How does a small protein grip a site made largely of loops, where charged and polar side chains are interspersed with small hydrophobic patches? Every polar group it buries must give up water and find a new partner. That was the problem posed by N-(5'-phosphoribosyl)anthranilate isomerase from Erysipelotrichales. Every structure and binding effect here was computed, not measured.

The target sequence: MAVVKLCGIKSEEDAALMNEVKPDYVGFVFAPGKHQISAASACRLSNIIRYSRLVGVFVNEQPAVIAKIAKQTGLDVIQLHGDESDADIRQLKKSCNCEIWKALRIGQIKDMDAAAFPHADRLLVDSYVQGLRGGSGKRIAMELLQKLDVSRLIIAGGICRDNVKEILALQPYGIDVSSALETNGKKDKEKVRTFMKQLKG

The starting design, a 76-residue minibinder: MSKKEELIEALLELFNSDDDDDEQSKELSSGMVVLKYFSISVPMYSLQNEDKPVNFFFNPETGKISSEEKVMKLLD

Modelled complex:
């Protein structure tokens, strides 16, 4: 079974729900936006979450700041979701012991993309395809994913109840789910429970 | 107002929007469209061009735009 990451955890209610459904990974978003969590809040939630490894999501943040937050929060994984280079990964590894994941956007399928990040411990493919010609923006690049060896990849972006079976049929290392399990920008307990039950059943 | 100032103002409006839609947009005076979308709860932006949209990140605290050279080139 693929590992499961649930991202965008922000409140104590979210953390308690994670202890109920026990995903393999829980994601805290430190990048600016409505899901942004402070290091202090993430530290508090890390003391509540007992069954999941902790992932911090960063976008174009300074390595020294990332290392400080990772230590303060007790992160197991640092996910770099911006334009970070392999040199940034190498520098970050000098400062912390975390696994480092590098997110790649699916529209850049090249043999060199994986080779460009030899110091990343894991690659994550953001499969969300925004409307290049004014489409809905909820499309997943299935044709591109089918051309990849996804067995070592975490597939993210646009995963929901309606498409997760098709994604899992590709036999990825893992999946990463966020907004599909939310109502009004907050984790929805019934959506989370139903989704996790679907994966186990 | 400069093209960059207009873009940053549009980005701030999109960033501060309470709308939960997966995609939101703002049309600039040039007719170019700035698209905001989310992946894994991370807001991302795209300056739409018919054939070659430019995707980027925006930091509202610093005003910094990633890939700024490419973004500004499209606004020319």
């Amino acid at each position: 079974m693929a590992v499961v990451k649930l991202c965008g955890i922000k409140s104590e209610e979210d953390a308690a729900l994670m202890n109920e459904v026990k995903p393999d990974y829980v994601g805290f978003v430190f990048a600016p936006g409505k899901h942004q969590i402070s290091a202090a809040s993430a530290c508090r939630l890390s003391n509540i979450i007992r069954y999941s490894r902790l992932v911090g999501v960063f976008v174009n943040e300074q390595p020294a700041v990332i290392a400080k937050i990772a230590k303060q929060t007790g992160l197991d994984v640092i996910q770099l979701h911006g334009d970070e280079s392999d040199a940034d990964i190498r520098q970050l590894k000098k400062s912390c012991n975390c696994e480092i994941w590098k997110a790649l956007r699916i529209g850049q399928i090249k043999d060199m993309d994986a080779a460009a990040f030899p110091h990343a411990d894991r690659l994550l493919v953001d499969s969300y395809v925004q409307g290049l010609r004014g489409g809905s923006g909820k499309r997943i690049a299935m044709e591109l994913l089918q051309k990849l060896d996804v067995s070592r990849l975490i597939i993210a972006g646009g995963i929901c109840r309606d498409n997760v079976k098709e994604i899992l049929a590709l036999q990825p290392y893992g999946i990463d789910v966020s907004s599909a399990l939310e109502t009004n920008g907050k984790k929805d307990k019934e959506k989370v429970r139903t989704f996790m039950k679907q994966l186990k059943g | 107002m400069s093209k960059k100032e207009e873009l940053i103002e549009a980005l701030l409006e999109l960033f501060n929007s309470d709308d939960d839609d997966d995609e939101q947009s703002k049309e600039l005076s040039s007719g170019m469209v700035v698209l905001k979308y989310f992946s894994i709860s991370v807001p991302m932006y795209s300056l739409q061009n018919e054939d070659k949209p430019v995707n980027f990140f925006f930091n509202p605290e610093t005003g910094k735009i990633s890939s700024e050279e490419k973004v500004m080139k499209l606004l020319d």

Each variant was made from the best design so far, the incumbent, and all mutations were in the binder.

## Variant 1

We begin on the binder's second strand, where p.Tyr37Phe removed the hydroxyl from a ring resting against target Tyr128 and Gln130. The predicted verdict: destabilizing for binding. The variant could not be placed reliably, and the old contacts did not explain why the hydroxyl mattered.

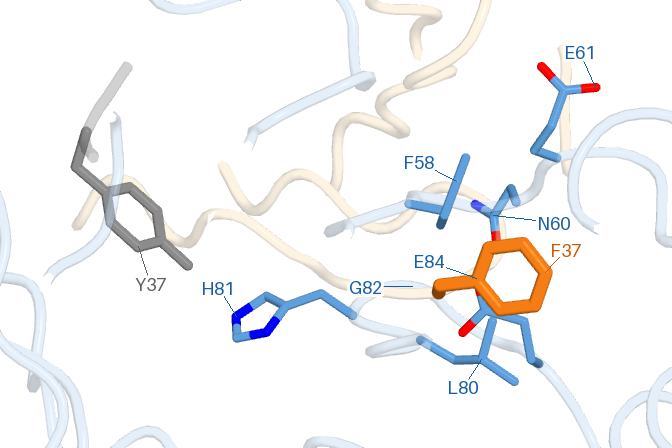
Here p.Tyr37Phe is overlaid on the earlier pose, with the old side chain gray, the new one orange, and target residues including Phe58, Asn60 and His81 blue. Only one of the repeated predictions is pictured each time, with dashes for its possible hydrogen bonds; the text goes by what most predictions agree on, which may be fewer bonds.

## Variant 2

Next came p.Ser39Asn + p.Asn59Thr. Ser39, on the second strand, hydrogen-bonded to target Asp126, while Asn59, on the fourth, grazed target Pro32. The takeaway was that predicted binding deteriorated. No dependable pose emerged. Asparagine may have been too long for serine's hydrogen bond, but neither mutation was tested alone.

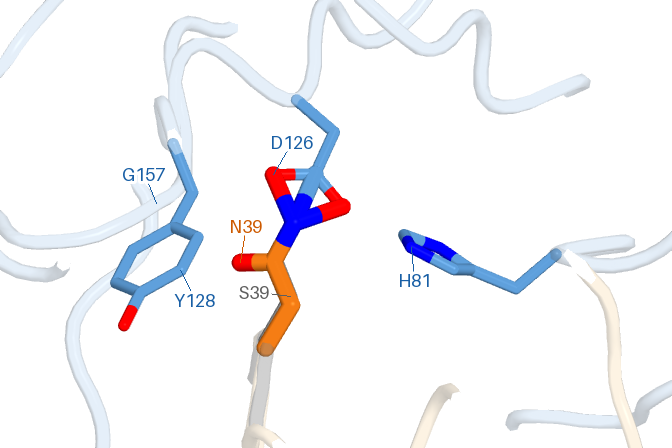
The p.Ser39Asn site, with target His81, Asp126 and Tyr128.

## Variant 3

In p.Tyr37Leu + p.Ile40Pro, leucine replaced the ring beside target Tyr128 and Gln130, and proline replaced a loop residue touching target His81 and Ala156. With these changes, the incumbent was predicted to remain the better binder. The new geometry was uncertain, and either the lost ring or a stiffened loop could have been responsible.

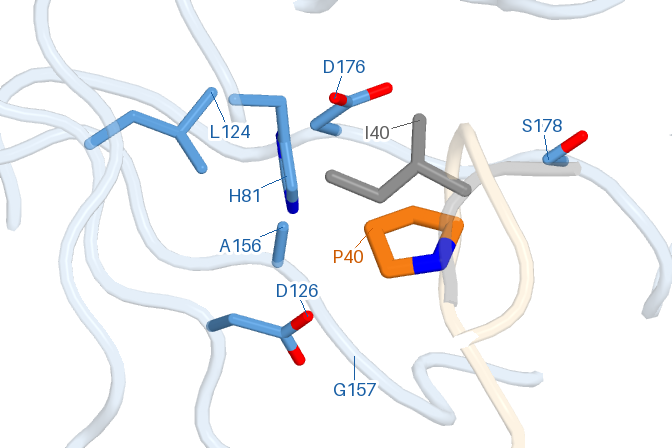
The p.Ile40Pro site, with target His81, Asp126 and Ala156.

## Variant 4

The pair p.Asn55Glu + p.Ser67Lys introduced two charges. Asn55, on the fourth strand, brushed target Gln130, and the loop residue Ser67 had no lasting partner. Following these mutations, the modelled complex was more stable, and both were carried forward.

Glu55 formed a salt bridge with target Arg105 and a hydrogen bond to target Gln130, while Lys67 just reached target Asp83. Binder Ser39 gained a hydrogen bond to target His81, and binder Val42 settled against target Val59 and His81. Pairing a carboxylate with arginine plausibly helped, though this variant could not apportion the credit.

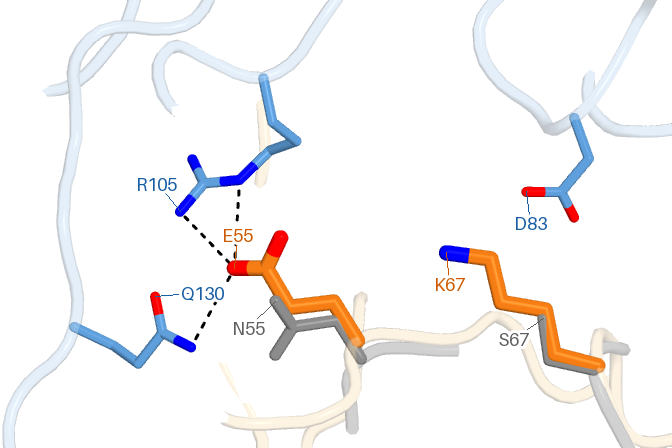
The sites of p.Asn55Glu + p.Ser67Lys, with target Asp83, Arg105 and Gln130.

## Variant 5

With p.Val33Ile, a second-strand residue lacking any persistent target contact grew by one carbon. The result was a loss in predicted affinity. Isoleucine found no partner either, but the Ser39 bond to target His81 and the Val42 contact with target Val59 disappeared. Perhaps the substitution shifted the binder's strands.

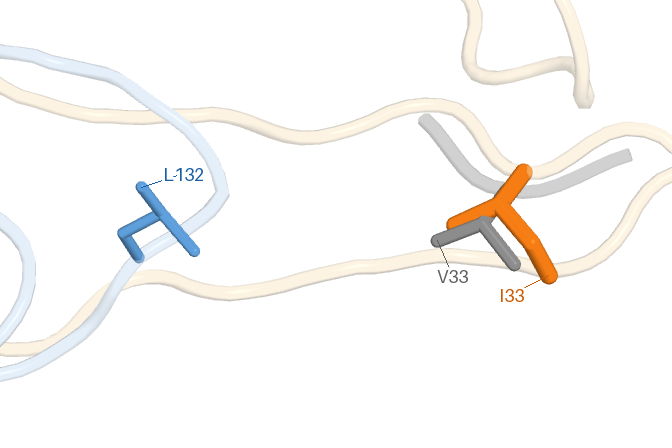
The p.Val33Ile site, with target Leu132.

## Variant 6

Two loop acids changed in p.Asp20Gln + p.Glu23Lys. Asp20 skimmed target Lys34, Asn184 and Gly185, while Glu23 hydrogen-bonded to target Tyr128 and lay against it and Gln130. The computed verdict: destabilizing for binding.

Gln20 grazed target Asn184, and Lys23 held nothing steadily, although binder Lys52 gained a salt bridge to target Asp111. Losing glutamate's contacts seemed the likelier cost, since lysine cannot stand in as a hydrogen-bond acceptor, but the mutations were not separated.

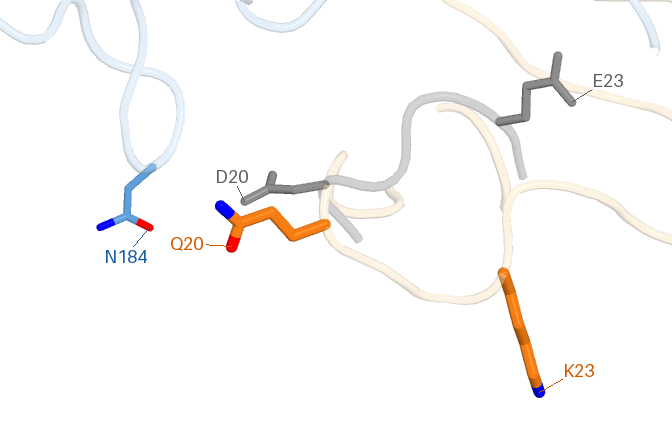
The sites of p.Asp20Gln + p.Glu23Lys, with target Asn184 and the old binder overlaid on the new pose.

## Variant 7

Then p.Val33Thr + p.Pro60Ile altered the noncontacting valine and a loop proline that leaned on target Pro32. The takeaway: predicted binding deteriorated sharply. There was no trustworthy pose to inspect. A more polar strand or a loop freed from proline's constraint might have disturbed the binder's shape.

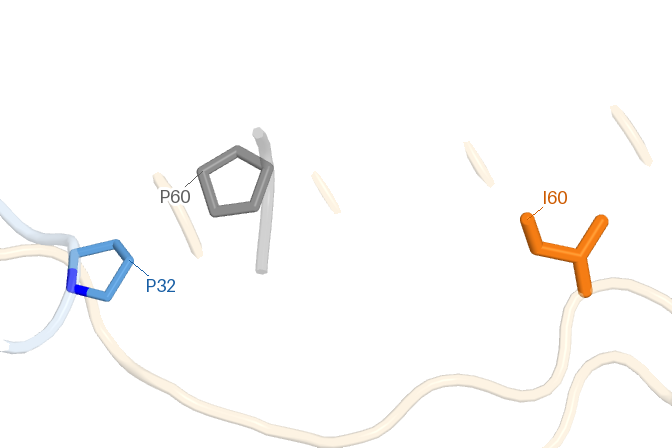
The p.Pro60Ile mutation overlaid on the earlier pose, with target Pro32.

## Variant 8

On the second strand, p.Phe38Tyr added a hydroxyl to a ring lying against target Lys34. With this change, the incumbent was predicted to be outperformed, so Tyr38 was kept.

The ring still met target Lys34. Binder Ile40 gained contact with target Asp126, while binder Ser46 lost a hydrogen bond to target Gln130. Tyrosine may suit lysine's hydrocarbon stem and charged tip, but no new bond from the hydroxyl accounted for the gain.

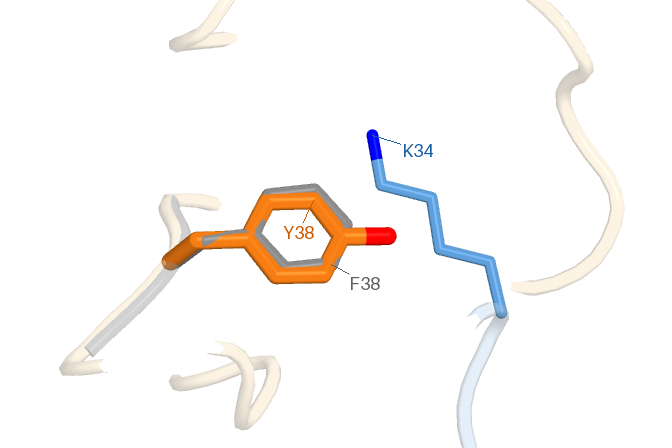
The p.Phe38Tyr site, with target Lys34.

## Variant 9

Along the same strand, p.Leu35Ile moved the branch point of a side chain resting on target Gln130. Following this mutation, the modelled complex was about equally stable, and the incumbent stayed. Isoleucine only brushed that glutamine, and binder Asp20 lost its packing against target Asn184, suggesting that neither contact contributed much.

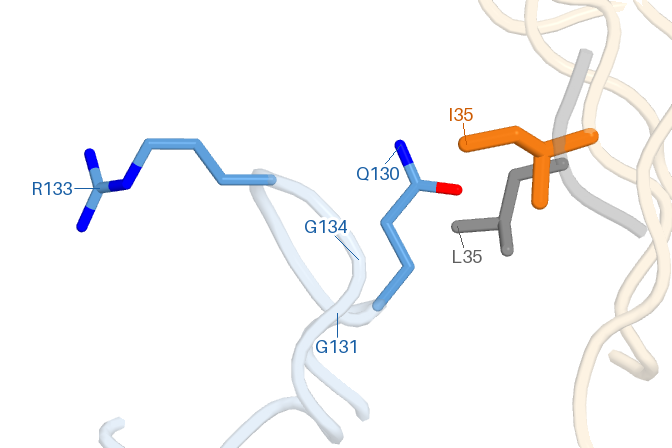
The p.Leu35Ile site, with target Gln130, Gly131 and Arg133.

## Variant 10

On the third strand, p.Ser46Asp put a charge where serine lightly touched target Gln130. It brought a large loss in predicted affinity. No reliable placement was found. Repulsion from nearby target Asp111 was one possible cause, and the cost of stripping water from a carboxylate was another.

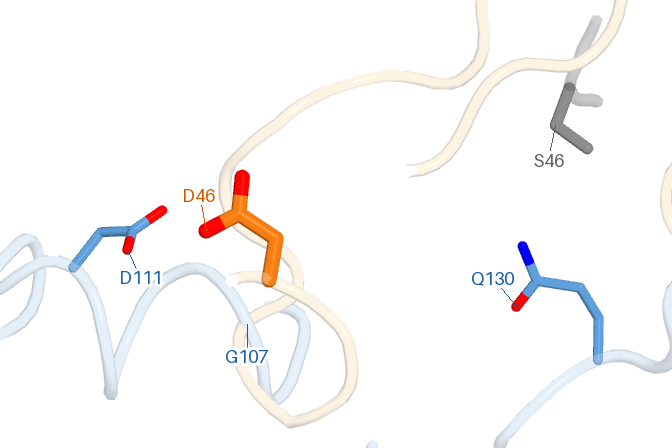
The p.Ser46Asp mutation overlaid on the earlier pose, with target Gly107, Asp111 and Gln130.

## Variant 11

The first-strand mutation p.Ser25Asp changed a residue with no regular target partner. The predicted verdict: strongly destabilizing for binding. The variant's position remained unresolved, and the contacts offered no explanation.

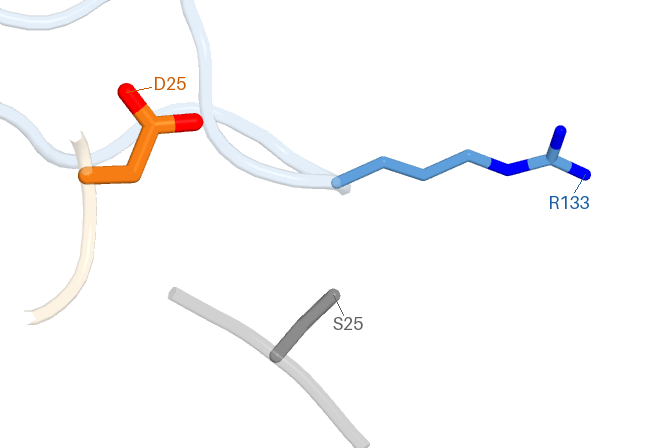
The p.Ser25Asp mutation overlaid on the earlier pose, with target Arg133.

## Variant 12

With p.Asp20Tyr, an aromatic ring replaced the loop acid touching target Asn184. The takeaway was that predicted binding held roughly steady, so Asp20 stayed. Tyrosine touched the same asparagine, while binder Ile40 lost contact with target Cys7. Position 20 apparently did not require a negative charge.

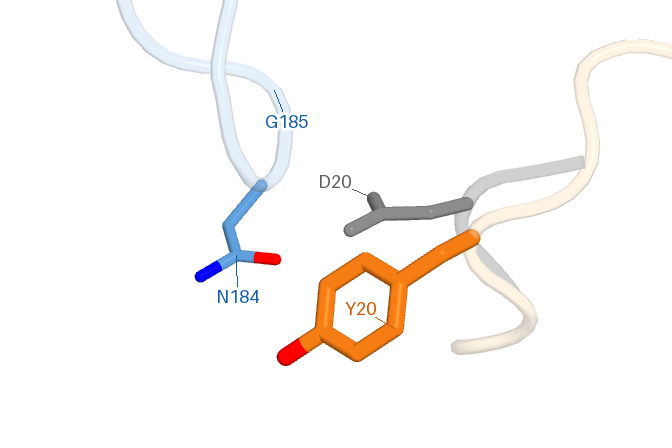
The p.Asp20Tyr site, with target Asn184 and Gly185.

## Variant 13

Now consider p.Glu23Lys + p.Tyr38Arg. Glu23 hydrogen-bonded to the target's Tyr128 and Gly131 backbone and touched its Gln130, while Tyr38 lay on target Lys34. With this pair, the incumbent was predicted to remain by far the better binder.

Lys23 kept only the Gln130 contact, and Arg38 still met target Lys34, bringing like charges together. Binder Asp22 picked up target Tyr128, but other contacts vanished, including the Ser39 backbone bond to target His81. Repulsion and lost hydrogen bonds probably both contributed.

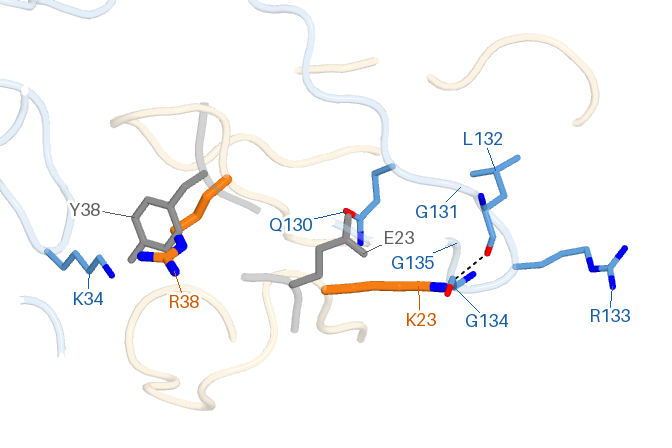
The sites of p.Glu23Lys + p.Tyr38Arg, with target Lys34, Gln130 and Gly131.

## Variant 14

The single mutation p.Glu55Met replaced the acid that bridged to target Arg105 and hydrogen-bonded to target Gln130. Following it, the modelled complex was far less stable.

Methionine merely rested against the glutamine, and binder Lys67 now sat near the like-charged arginine. Binder Ser41 gained a hydrogen bond to target His35, but several other contacts were lost. This was the cleanest evidence that the carboxylate at position 55 mattered, probably through its salt bridge.

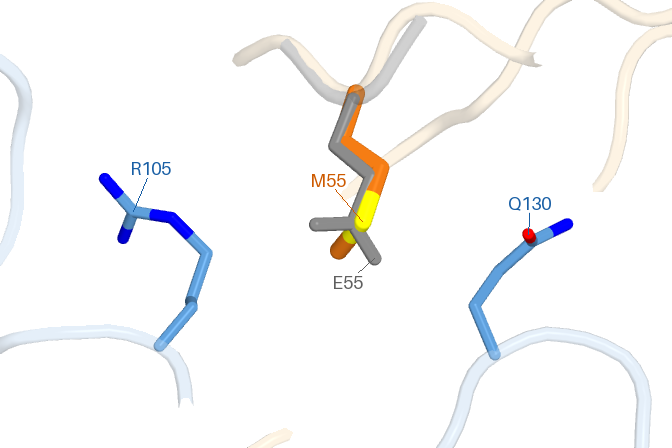
The p.Glu55Met site, with target Arg105 and Gln130.

## Variant 15

Two rings changed in p.Phe15Tyr + p.Phe57Gln. Phe15, in the first helix, covered target Pro32 and Gly33, and Phe57, on the fourth strand, covered target Val59, His81 and Gly82. The result was a large loss in predicted affinity.

Tyr15 retained only target Pro32. Gln57 touched target Val59 and hydrogen-bonded to the target's His81 backbone, while binder Glu23 lost contacts. The new bond may have been poor compensation for a broad aromatic face, though either mutation could have hurt.

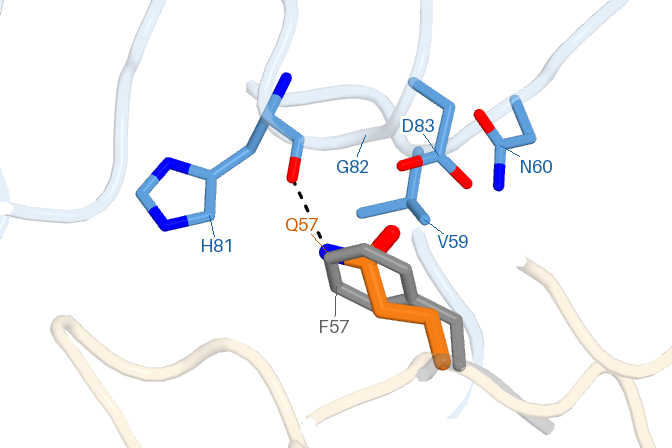
The p.Phe57Gln site, with target Val59, His81 and Gly82.

## Variant 16

In p.Glu55Gln + p.Phe57Thr, the partner of target Arg105 and Gln130 became an amide, and the ring over target Val59, His81 and Gly82 became a small alcohol. The computed verdict: strongly destabilizing for binding. No credible pose remained. Losing the charge, the ring or both would fit the previous two variants.

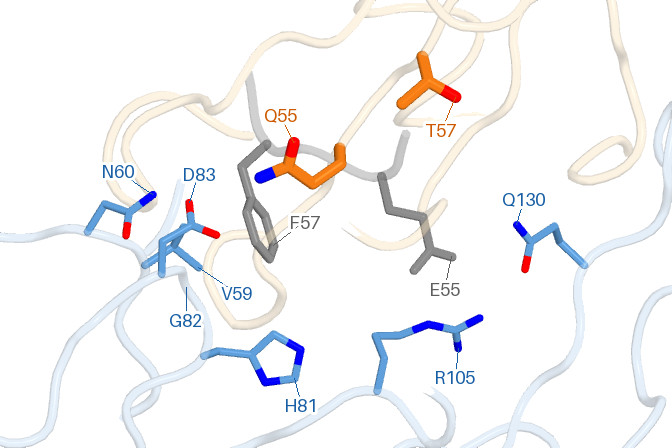
The pair p.Glu55Gln + p.Phe57Thr overlaid on the earlier pose, with target Val59, His81, Arg105 and Gln130.

## Variant 17

With p.Tyr38Glu + p.Lys67Asp, acids replaced the ring on target Lys34 and the lysine that by then formed a salt bridge with target Asp83. The takeaway: predicted binding deteriorated.

Glu38 only skimmed target Lys34, His35 and Ser179, Asp67 had no stable partner, and binder Ser39 lost its hydrogen bonding to target His81. An opposite charge near lysine thus did not guarantee a salt bridge. The lost ring, the lost ion pair or both may have been responsible.

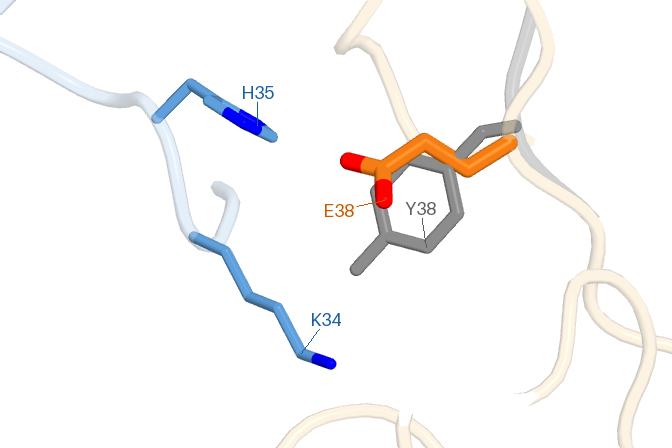
The p.Tyr38Glu site, with target Lys34 and His35.

## Variant 18

The mutation p.Ile40Gly removed a loop side chain nestled among target Cys7, His81, Leu124, Asp126 and Ala156. With this change, the incumbent was predicted to be outperformed, and Gly40 was kept.

Glycine only grazed target Asp126. Binder Glu23 gained a salt bridge to target Arg139, while binder Asp20 lost its packing against target Asn184. Glycine may have relieved crowding or allowed an easier turn, which would also fit the earlier setback in the proline-containing pair.

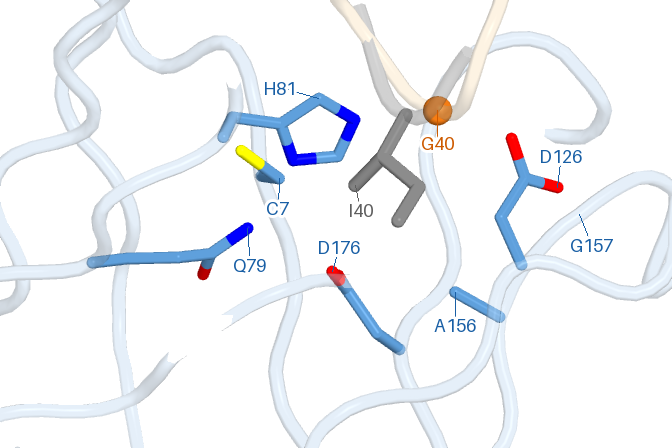
The p.Ile40Gly site, with target Cys7, His81, Asp126 and Ala156.

## What the target wanted

The best design carried p.Phe38Tyr + p.Ile40Gly + p.Asn55Glu + p.Ser67Lys. It was predicted to bind far better than the start, with a confidently modelled interface.

Its sequence: MSKKEELIEALLELFNSDDDDDEQSKELSSGMVVLKYYSGSVPMYSLQNEDKPVEFFFNPETGKISKEEKVMKLLD

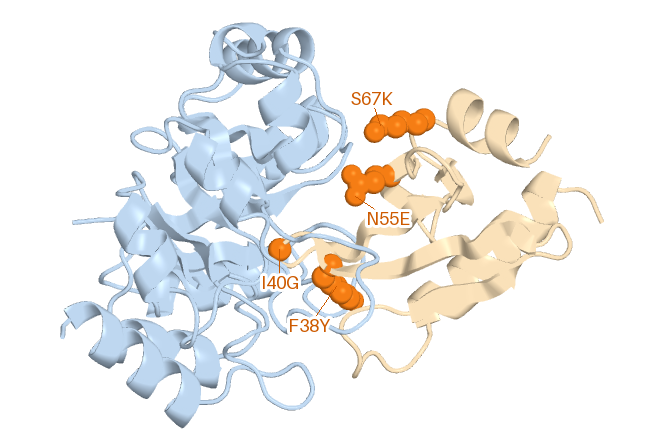
The final complex, with the target pale blue, the binder pale orange, and side chains that differ from the start as orange spheres.

The predictions favored precisely placed acids: binder Glu55 against target Arg105 and, on less direct evidence, binder Glu23 against target Tyr128, Gly131 and Arg139. They also favored aromatic faces, with Tyr37 on target Tyr128 and Gln130, Tyr38 on target Lys34, and probably Phe57 over target Val59 and His81. Binder Phe15 and Pro60 covered target Pro32, although neither was changed alone.

Between the second and third strands, the preferred turn was small and flexible. Gly40 sat between Ser39, which hydrogen-bonded to target His81 and Asp126, and Ser41, which bonded to target His35 and Ser178.

Binder positions 20 and 35 tolerated the single substitutions tried. The predictions disfavored neutralizing position 55, placing aspartate at 25 or 46, and replacing Val33, despite its lack of steady target contact. Paired mutations also argued against lysine at 23, either charge at 38, and trading the ring at 57 for a polar side chain.